Q: The target is the chemotaxis protein CheZ from Alphaproteobacteria, possibly a single domain of it: MNDRPDLSGIGEEELADFLAFQEKVRDTNINELTLLATDYLNHFNEIVMTLEMIPDMPELLEDAKEWHPKGYQEHMLDSTFSDRELAAEAYNHVPNKFRAPFEQTISQIDNLIATTIDRIEGDLAQGNMDLVRENATALSRVIQQLMDVAGGIINGSAKTMEQSEIDIMIG

The starting minibinder is: SMWARFRAAGFTREEFEKGLEAAARLVVFVDPPEDQYSILRNIGVPEKMIELFRPDIEEVYSQ

A model of the two together, with the target as the first chain:
Amino acid sequence: MNDRPDLSGIGEEELADFLAFQEKVRDTNINELTLLATDYLNHFNEIVMTLEMIPDMPELLEDAKEWHPKGYQEHMLDSTFSDRELAAEAYNHVPNKFRAPFEQTISQIDNLIATTIDRIEGDLAQGNMDLVRENATALSRVIQQLMDVAGGIINGSAKTMEQSEIDIMIG
Amino acid sequence: SMWARFRAAGFTREEFEKGLEAAARLVVFVDPPEDQYSILRNIGVPEKMIELFRPDIEEVYSQ
Repeated sequence: MNDRPDLSGIGEEELADFLAFQEKVRDTNINELTLLATDYLNHFNEIVMTLEMIPDMPELLEDAKEWHPKGYQEHMLDSTFSDRELAAEAYNHVPNKFRAPFEQTISQIDNLIATTIDRIEGDLAQGNMDLVRENATALSRVIQQLMDVAGGIINGSAKTMEQSEIDIMIG
Repeated sequence: SMWARFRAAGFTREEFEKGLEAAARLVVFVDPPEDQYSILRNIGVPEKMIELFRPDIEEVYSQ
């Protein structure tokens, strides 16, 4: 089974830069196949857990409203991730073929989180607890699907992820 | 019926119901429709299925 990402179409200089940097992340918690680390997804796990609890603990809305988008390099440098500085540097060497769809996915997650917070706040203000629960559950589920897409990019599973994305959407 | 269109396109009932669930969840909360289509593609909804949903999605946003 070959789980390596497809490197075709990457320019010569970009590919050489990527391949040279891969050796520096070997034996770290940074995935050598992509130069990305899943630690970044913890930023989203925190807000998703908070959103899911709001139907039962509405006071958590104030915690949710304090969440803000944070870029990959900023998150790494702010974190306690053991390889945080290397992870932030390695990001500069991720080929655009991986980085562009990764950043698009992150943007979609950021926007959907913001929309979810706004909708839940409106529902709470109207006292509609059934709608609070429905919106928190439905949007949280889509956010998690997008996080799985981001995780697949990090793990270099684009080919397997296309099959898994169909199964996840269906299942 | 909507299901009849999806069956004729070769989708199973299960595929149709899960695609419909994803589309319905997004149409209420994601504006404009192009952002919804982008998210659906990203989470793995086949383009053929998105095209079958498009008329219904566009009708919701036209209101």

A: All the structures and outcomes here are computed predictions, and none has been checked by experiment.

Q: How does P46I in the binder compare with the start?

A: Pro46 is a loop residue with unknown contacts, because the starting design cannot be placed reliably on the target. The change is predicted to be deleterious. The variant's placement is equally uncertain, so no contact explains the result, and the start remains the running best.

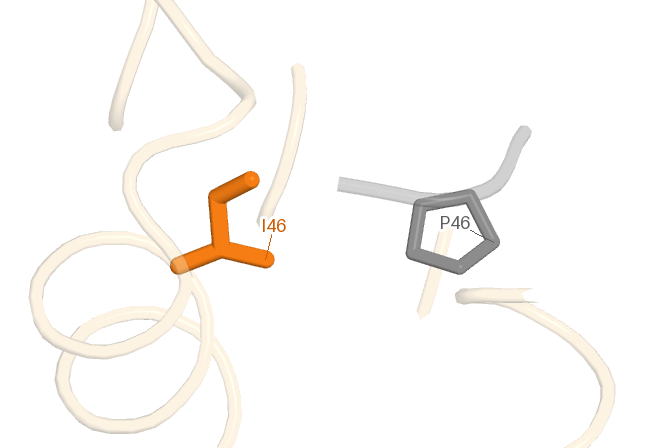
P46I, with the old binder laid onto the new pose: the old side chain is gray and the new one orange, while target residues, blue in close-ups, are too distant to appear. Only one of the repeated predictions is pictured each time, with dashes for its possible hydrogen bonds; the discussion ignores those that don't recur across predictions.

Q: What about F29H?

A: Phe29 also sits in a binder loop, with no partners that can be assigned. Histidine is expected to reduce affinity. There is still no dependable model of the complex to suggest why, and Phe29 stays.

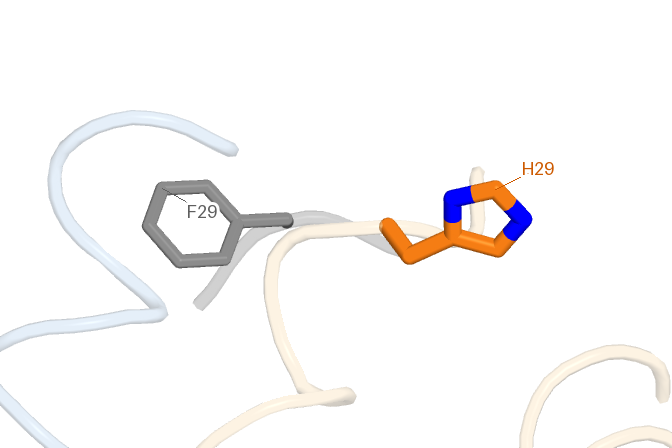
F29H, with the old binder laid onto the new pose and no target residue near enough to draw.

Q: What does D31I do?

A: It replaces an acidic loop residue, again of unknown contacts, with a hydrophobic one. The modelled interaction gets much stronger, and this variant becomes the running best. The binder now has a defined position, with Ile31 grazing the target's Leu112 and Thr115. Such light contact suggests that removing a charge beside a nonpolar surface may matter as much as the added packing.

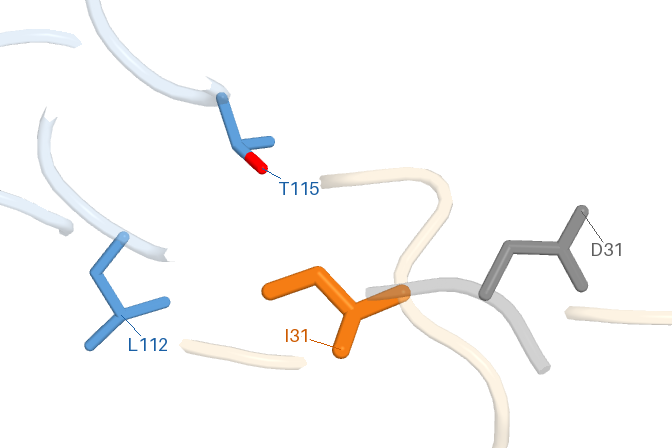
D31I beside the target's Leu112 and Thr115.

Q: With Ile31 in place, how does I39N fare?

A: Ile39, in the binder's third helix, rests against the target's Gln108, Leu112 and Leu146. Asparagine is far inferior by the score and is not kept. The binder loses its defined position, probably because a polar amide is a poor partner for two leucines.

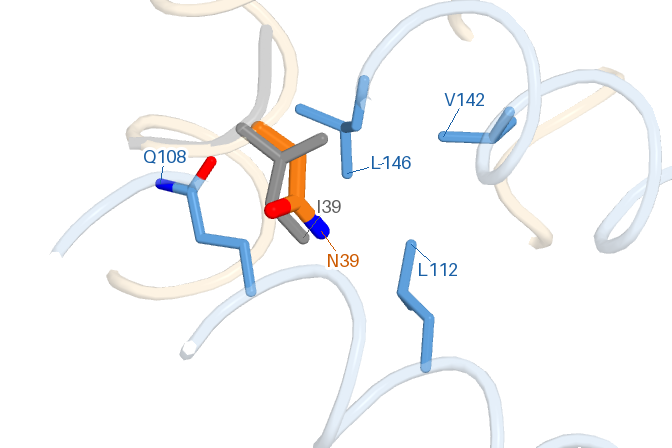
I39N laid onto the earlier pose, with the target's Gln108, Leu112, Val142 and Leu146.

Q: And R25A?

A: Arg25, in the binder's second helix, lies against the target's Ala138, Arg141 and Val142, which puts two positive charges close together. The change is expected to enhance affinity and joins D31I in the running best. Ala25 touches only Ala138, and the binder shifts. Its Glu21 gains a salt bridge to Arg141, while its Arg41 and Asn42 gain backbone hydrogen bonds to the target's Gln163 and Asp167, respectively. Less bulk and less repulsion plausibly let the helix settle better.

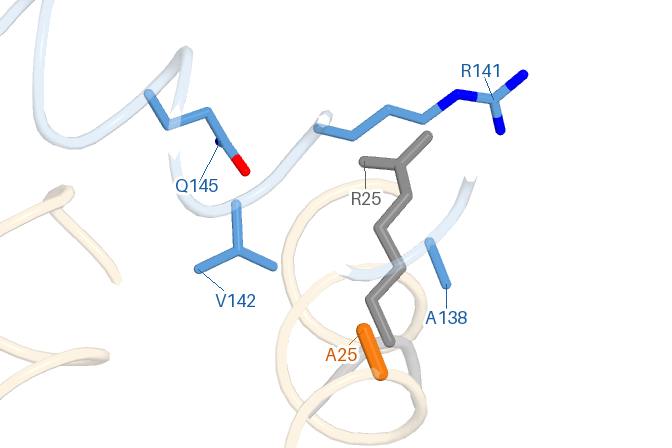
R25A with the target's Ala138, Arg141, Val142 and Gln145.

Q: What happens with L26S?

A: Leu26, on the same binder helix, contacts the target's Leu112. Serine is predicted to be strongly deleterious, so leucine stays. No reliable arrangement of the complex emerges, which suggests that a small polar side chain cannot replace the hydrophobic contact between the leucines.

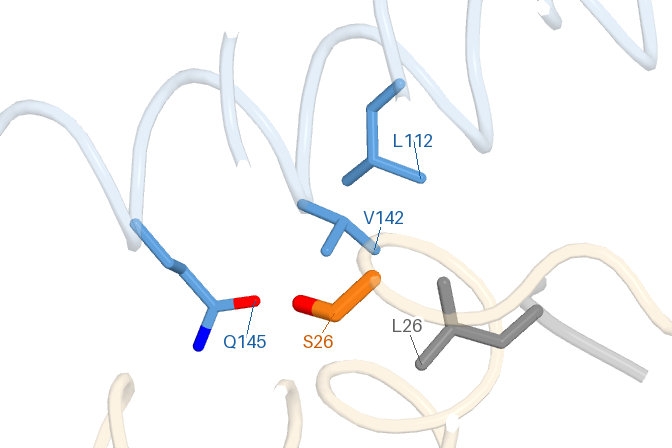
L26S laid onto the earlier pose, near the target's Leu112, Val142 and Gln145.

Q: How does R41H compare?

A: Arg41, in the binder's third helix, has the backbone hydrogen bond to the target's Gln163 and also leans on Asp167. With histidine the modelled interaction gets weaker, and the change is dropped. His41 makes no lasting target contact, and the neighbouring Asn42 loses its bond to Asp167. Histidine may lack the reach or the positive charge to engage this acidic spot.

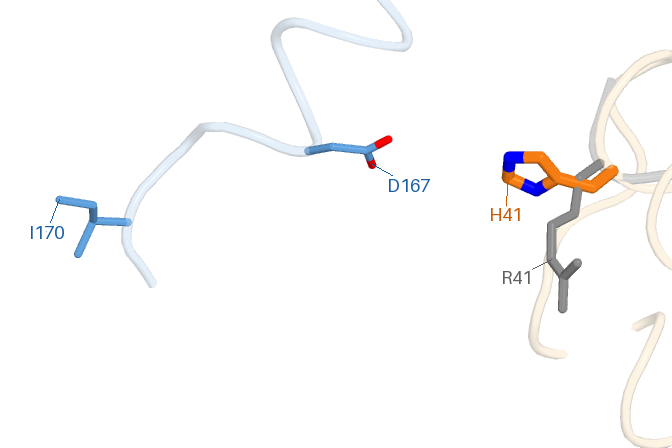
R41H with the target's Asp167 and Ile170.

Q: What is predicted for N42F?

A: Asn42, in the binder's third helix, hydrogen-bonds to the target's Thr105, Gln108 and Ser164, touches Leu146 and has the backbone bond to Asp167. Phenylalanine is expected to reduce affinity sharply. The binder's placement becomes uncertain, presumably because a bulky ring cannot supply the amide's hydrogen bonds.

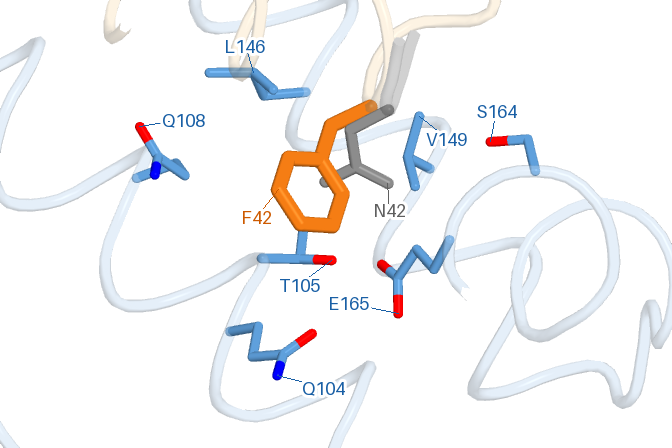
N42F among target residues including Thr105, Gln108, Leu146 and Ser164.

Q: And N42E at the same position?

A: This exchanges the neutral amide facing the target's Thr105, Gln108 and Ser164 for a longer, charged group. By the score the variant is far inferior, and its contacts cannot be assigned. A carboxylate accepts hydrogen bonds but cannot donate them, so length, charge or the missing donor could be responsible. Asn42 stays.

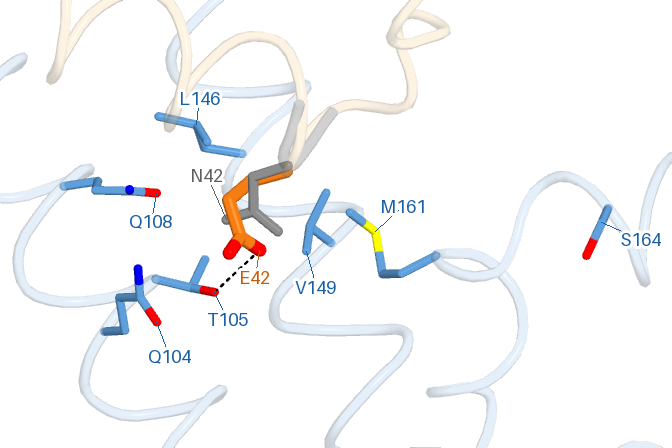
N42E with nearby target residues, including Gln104, Thr105, Gln108 and Ser164.

Q: What does I39R do?

A: It puts a long, charged side chain where the binder's Ile39 meets the target's Gln108, Leu112 and Leu146. The modelled interaction gets much weaker, leaving the running best as it is. The variant finds no settled position, and the cost of burying a charge against leucines is a likely cause.

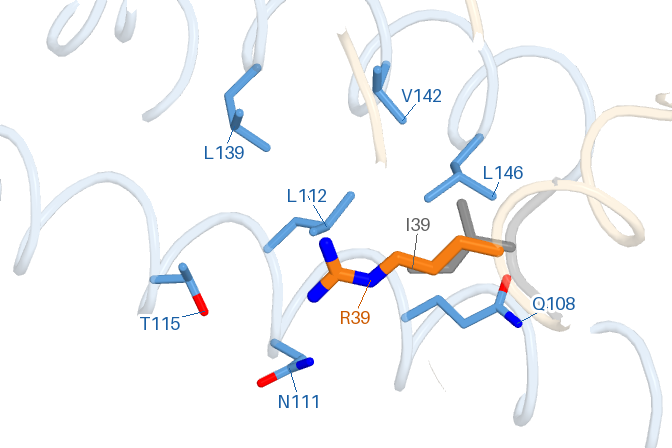
I39R laid onto the earlier pose, among target residues including Gln108, Leu112 and Leu146.

Q: How about N42Q?

A: Glutamine keeps the amide that the binder's Asn42 offers to the target's Thr105, Gln108 and Ser164, but adds one methylene. It is predicted to be strongly deleterious and is not kept. The complex is again poorly defined. Since the chemical group is the same, the site probably needs it at asparagine's exact reach.

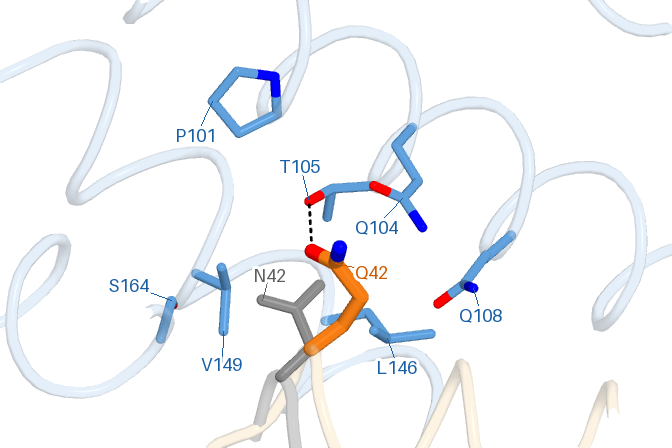
N42Q with target residues including Thr105, Gln108, Leu146 and Ser164.

Q: What happens with I39F?

A: The binder's Ile39, against the target's Gln108, Leu112 and Leu146, becomes an aromatic residue. A large reduction in affinity is expected, so isoleucine stays. The variant cannot be placed with confidence. Hydrophobicity alone seems insufficient, and a broad, rigid ring may not fit the space.

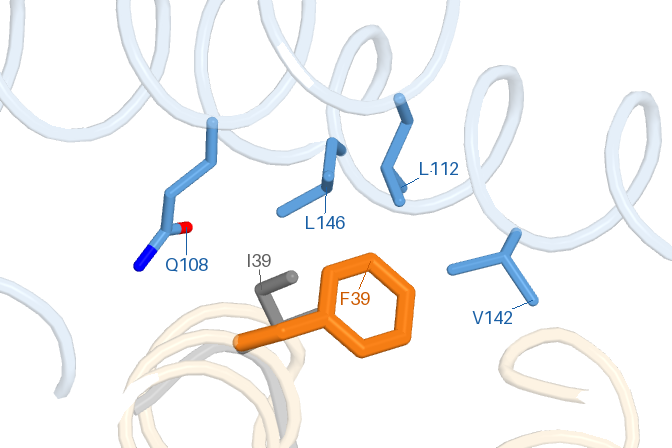
I39F laid onto the earlier pose, beside the target's Gln108, Leu112, Val142 and Leu146.

Q: How does A25L fare?

A: Ala25, in the binder's second helix, touches just the target's Ala138. Leucine is far inferior by the score, and alanine is retained. Leu25 reaches Ala138, Arg141 and Val142, as arginine did. The binder shifts, bringing its Phe29 against Ala138 and losing the backbone bonds to Gln163 and Asp167. Leucine is uncharged, so bulk itself appears to be a problem here, even when it adds contacts.

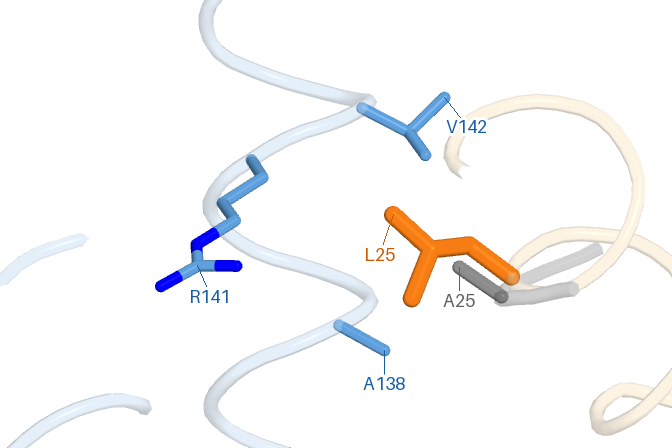
A25L with the target's Ala138, Arg141 and Val142.

Q: And I39H?

A: A polar ring replaces the binder's isoleucine next to the target's Gln108, Leu112 and Leu146. The modelled interaction weakens greatly, and the running best is unchanged. No trustworthy placement remains; histidine probably matches this patch in neither shape nor polarity.

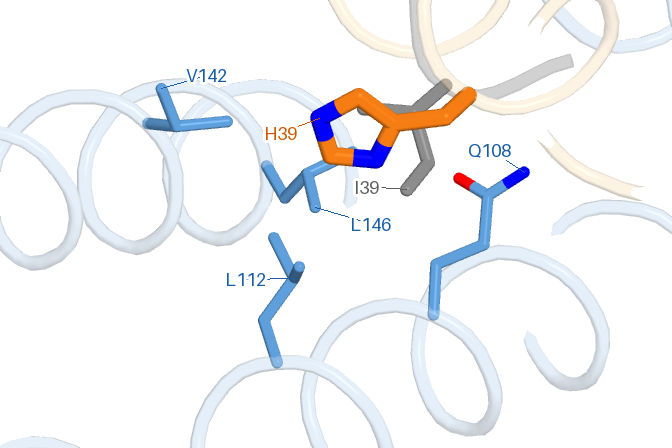
I39H laid onto the earlier pose, with the target's Gln108, Leu112, Val142 and Leu146.

Q: What is the effect of E21D?

A: Glu21, in the binder's second helix, forms the salt bridge with the target's Arg141. Shortening it is predicted to be about neutral, and the running best keeps glutamate. Asp21 has no persistent target contact, and the binder shifts and loses the backbone bonds to Gln163 and Asp167. These losses do not explain a level result, unless the bridge and both bonds contribute little overall.

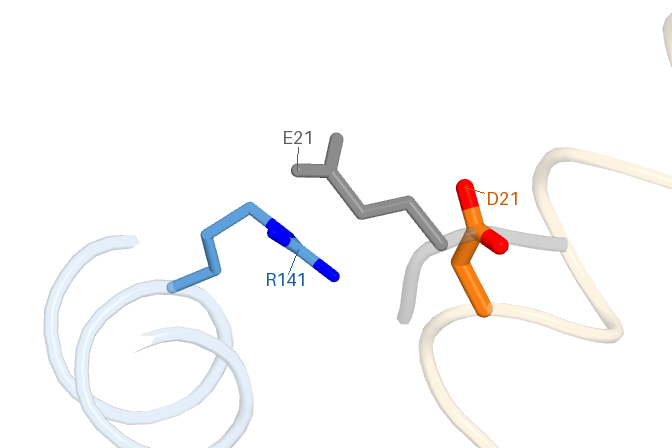
E21D and the target's Arg141.

Q: What about I43V?

A: Ile43, in the binder's third helix, sits against the target's Gln145 and Leu146. Valine is expected to reduce affinity and is not carried forward. It keeps both partners, although the binder moves and the backbone bonds to Gln163 and Asp167 disappear. E21D loses those bonds at no clear cost, so looser packing from the missing carbon may be the better explanation.

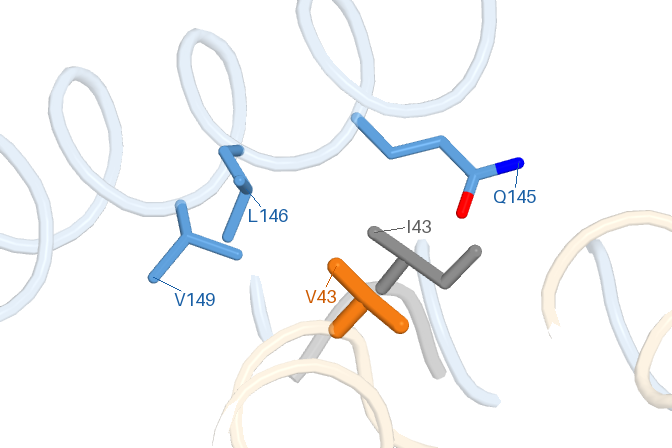
I43V with the target's Gln145, Leu146 and Val149.

Q: How does I39Y compare?

A: Tyrosine brings a ring and a hydroxyl to where the binder's Ile39 contacts the target's Gln108, Leu112 and Leu146. The change is predicted to be highly deleterious, so Ile39 remains. The binding arrangement is unresolved, as with phenylalanine and histidine, consistent with a site suited to a compact aliphatic side chain.

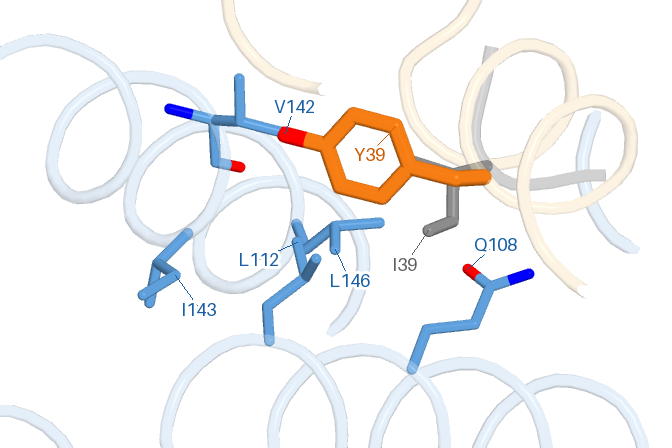
I39Y laid onto the earlier pose, near target residues including Gln108, Leu112 and Leu146.

Q: What does F29V do?

A: In the running best, the binder's loop residue Phe29 lies across the target's Thr115, Arg119, Asn135 and Leu139. The variant is far superior by the score and becomes the running best. Val29 keeps only Thr115 and Leu139. The binder shifts, its Ile39 leaves Leu112, and the backbone bonds to Gln163 and Asp167 are lost. These contacts alone do not explain the gain. A compact nonpolar residue may seat the loop better than a ring, which would also fit F29H, although that change is made in the starting design.

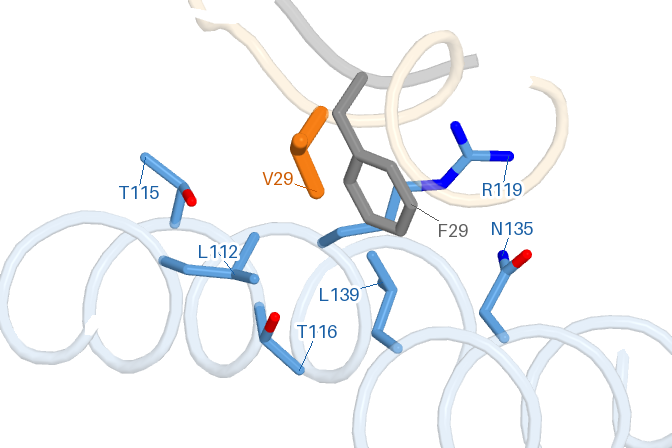
F29V among target residues including Thr115, Arg119, Asn135 and Leu139.

Q: With Val29 in place, what happens with L26V?

A: Leu26, in the binder's second helix, still contacts the target's Leu112. With valine the modelled interaction gets much weaker, and the change is dropped. Val26 touches the target's Val142 instead. Together with L26S, this suggests that the position needs a hydrophobic side chain long enough to reach Leu112.

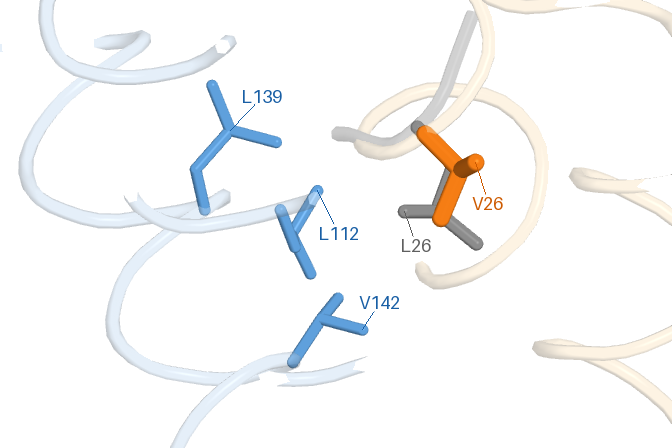
L26V with the target's Leu112, Leu139 and Val142.

Q: Which design is best overall?

A: The one carrying R25A, F29V and D31I, which has a confidently modelled interface and is predicted to bind much more strongly than the start. Its sequence is: SMWARFRAAGFTREEFEKGLEAAAALVVVVIPPEDQYSILRNIGVPEKMIELFRPDIEEVYSQ

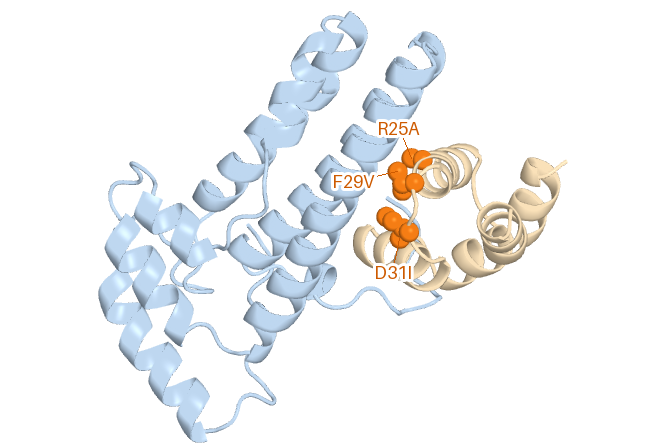
The final complex, with the target pale blue, the binder pale orange and the side chains changed by R25A, F29V and D31I as orange spheres.

Q: What does this target want from a binder?

A: The predictions favor closely fitted aliphatic side chains against the target's helices. On the binder, that means Leu26 reaching Leu112, Ile39 against Gln108 and Leu146, and Ile43 against Gln145 and Leu146. They also favor a small Ala25 beside the target's Ala138 and Leu139, and nonpolar loop residues, with Val29 on Thr115 and Leu139 and Ile31 on Leu112. The key polar residue appears to be the binder's Asn42, whose short amide hydrogen-bonds to Thr105 and Gln108.

The binder's Glu21 salt bridge seems dispensable, while its Arg41 is preferred to histidine despite having no steady contact in the final model. Other binder contacts are not probed in a defined complex: Glu15 with the target's Met169 and Ile170, Val28 with Arg119, Ser38 with Gln108, and Pro46 with Ile170.

The predictions favor avoiding bulk at binder position 25, rings at 29, aspartate at 31, shorter side chains at 26 and 43, polar, charged or aromatic residues at 39, and larger replacements for Asn42, even glutamine.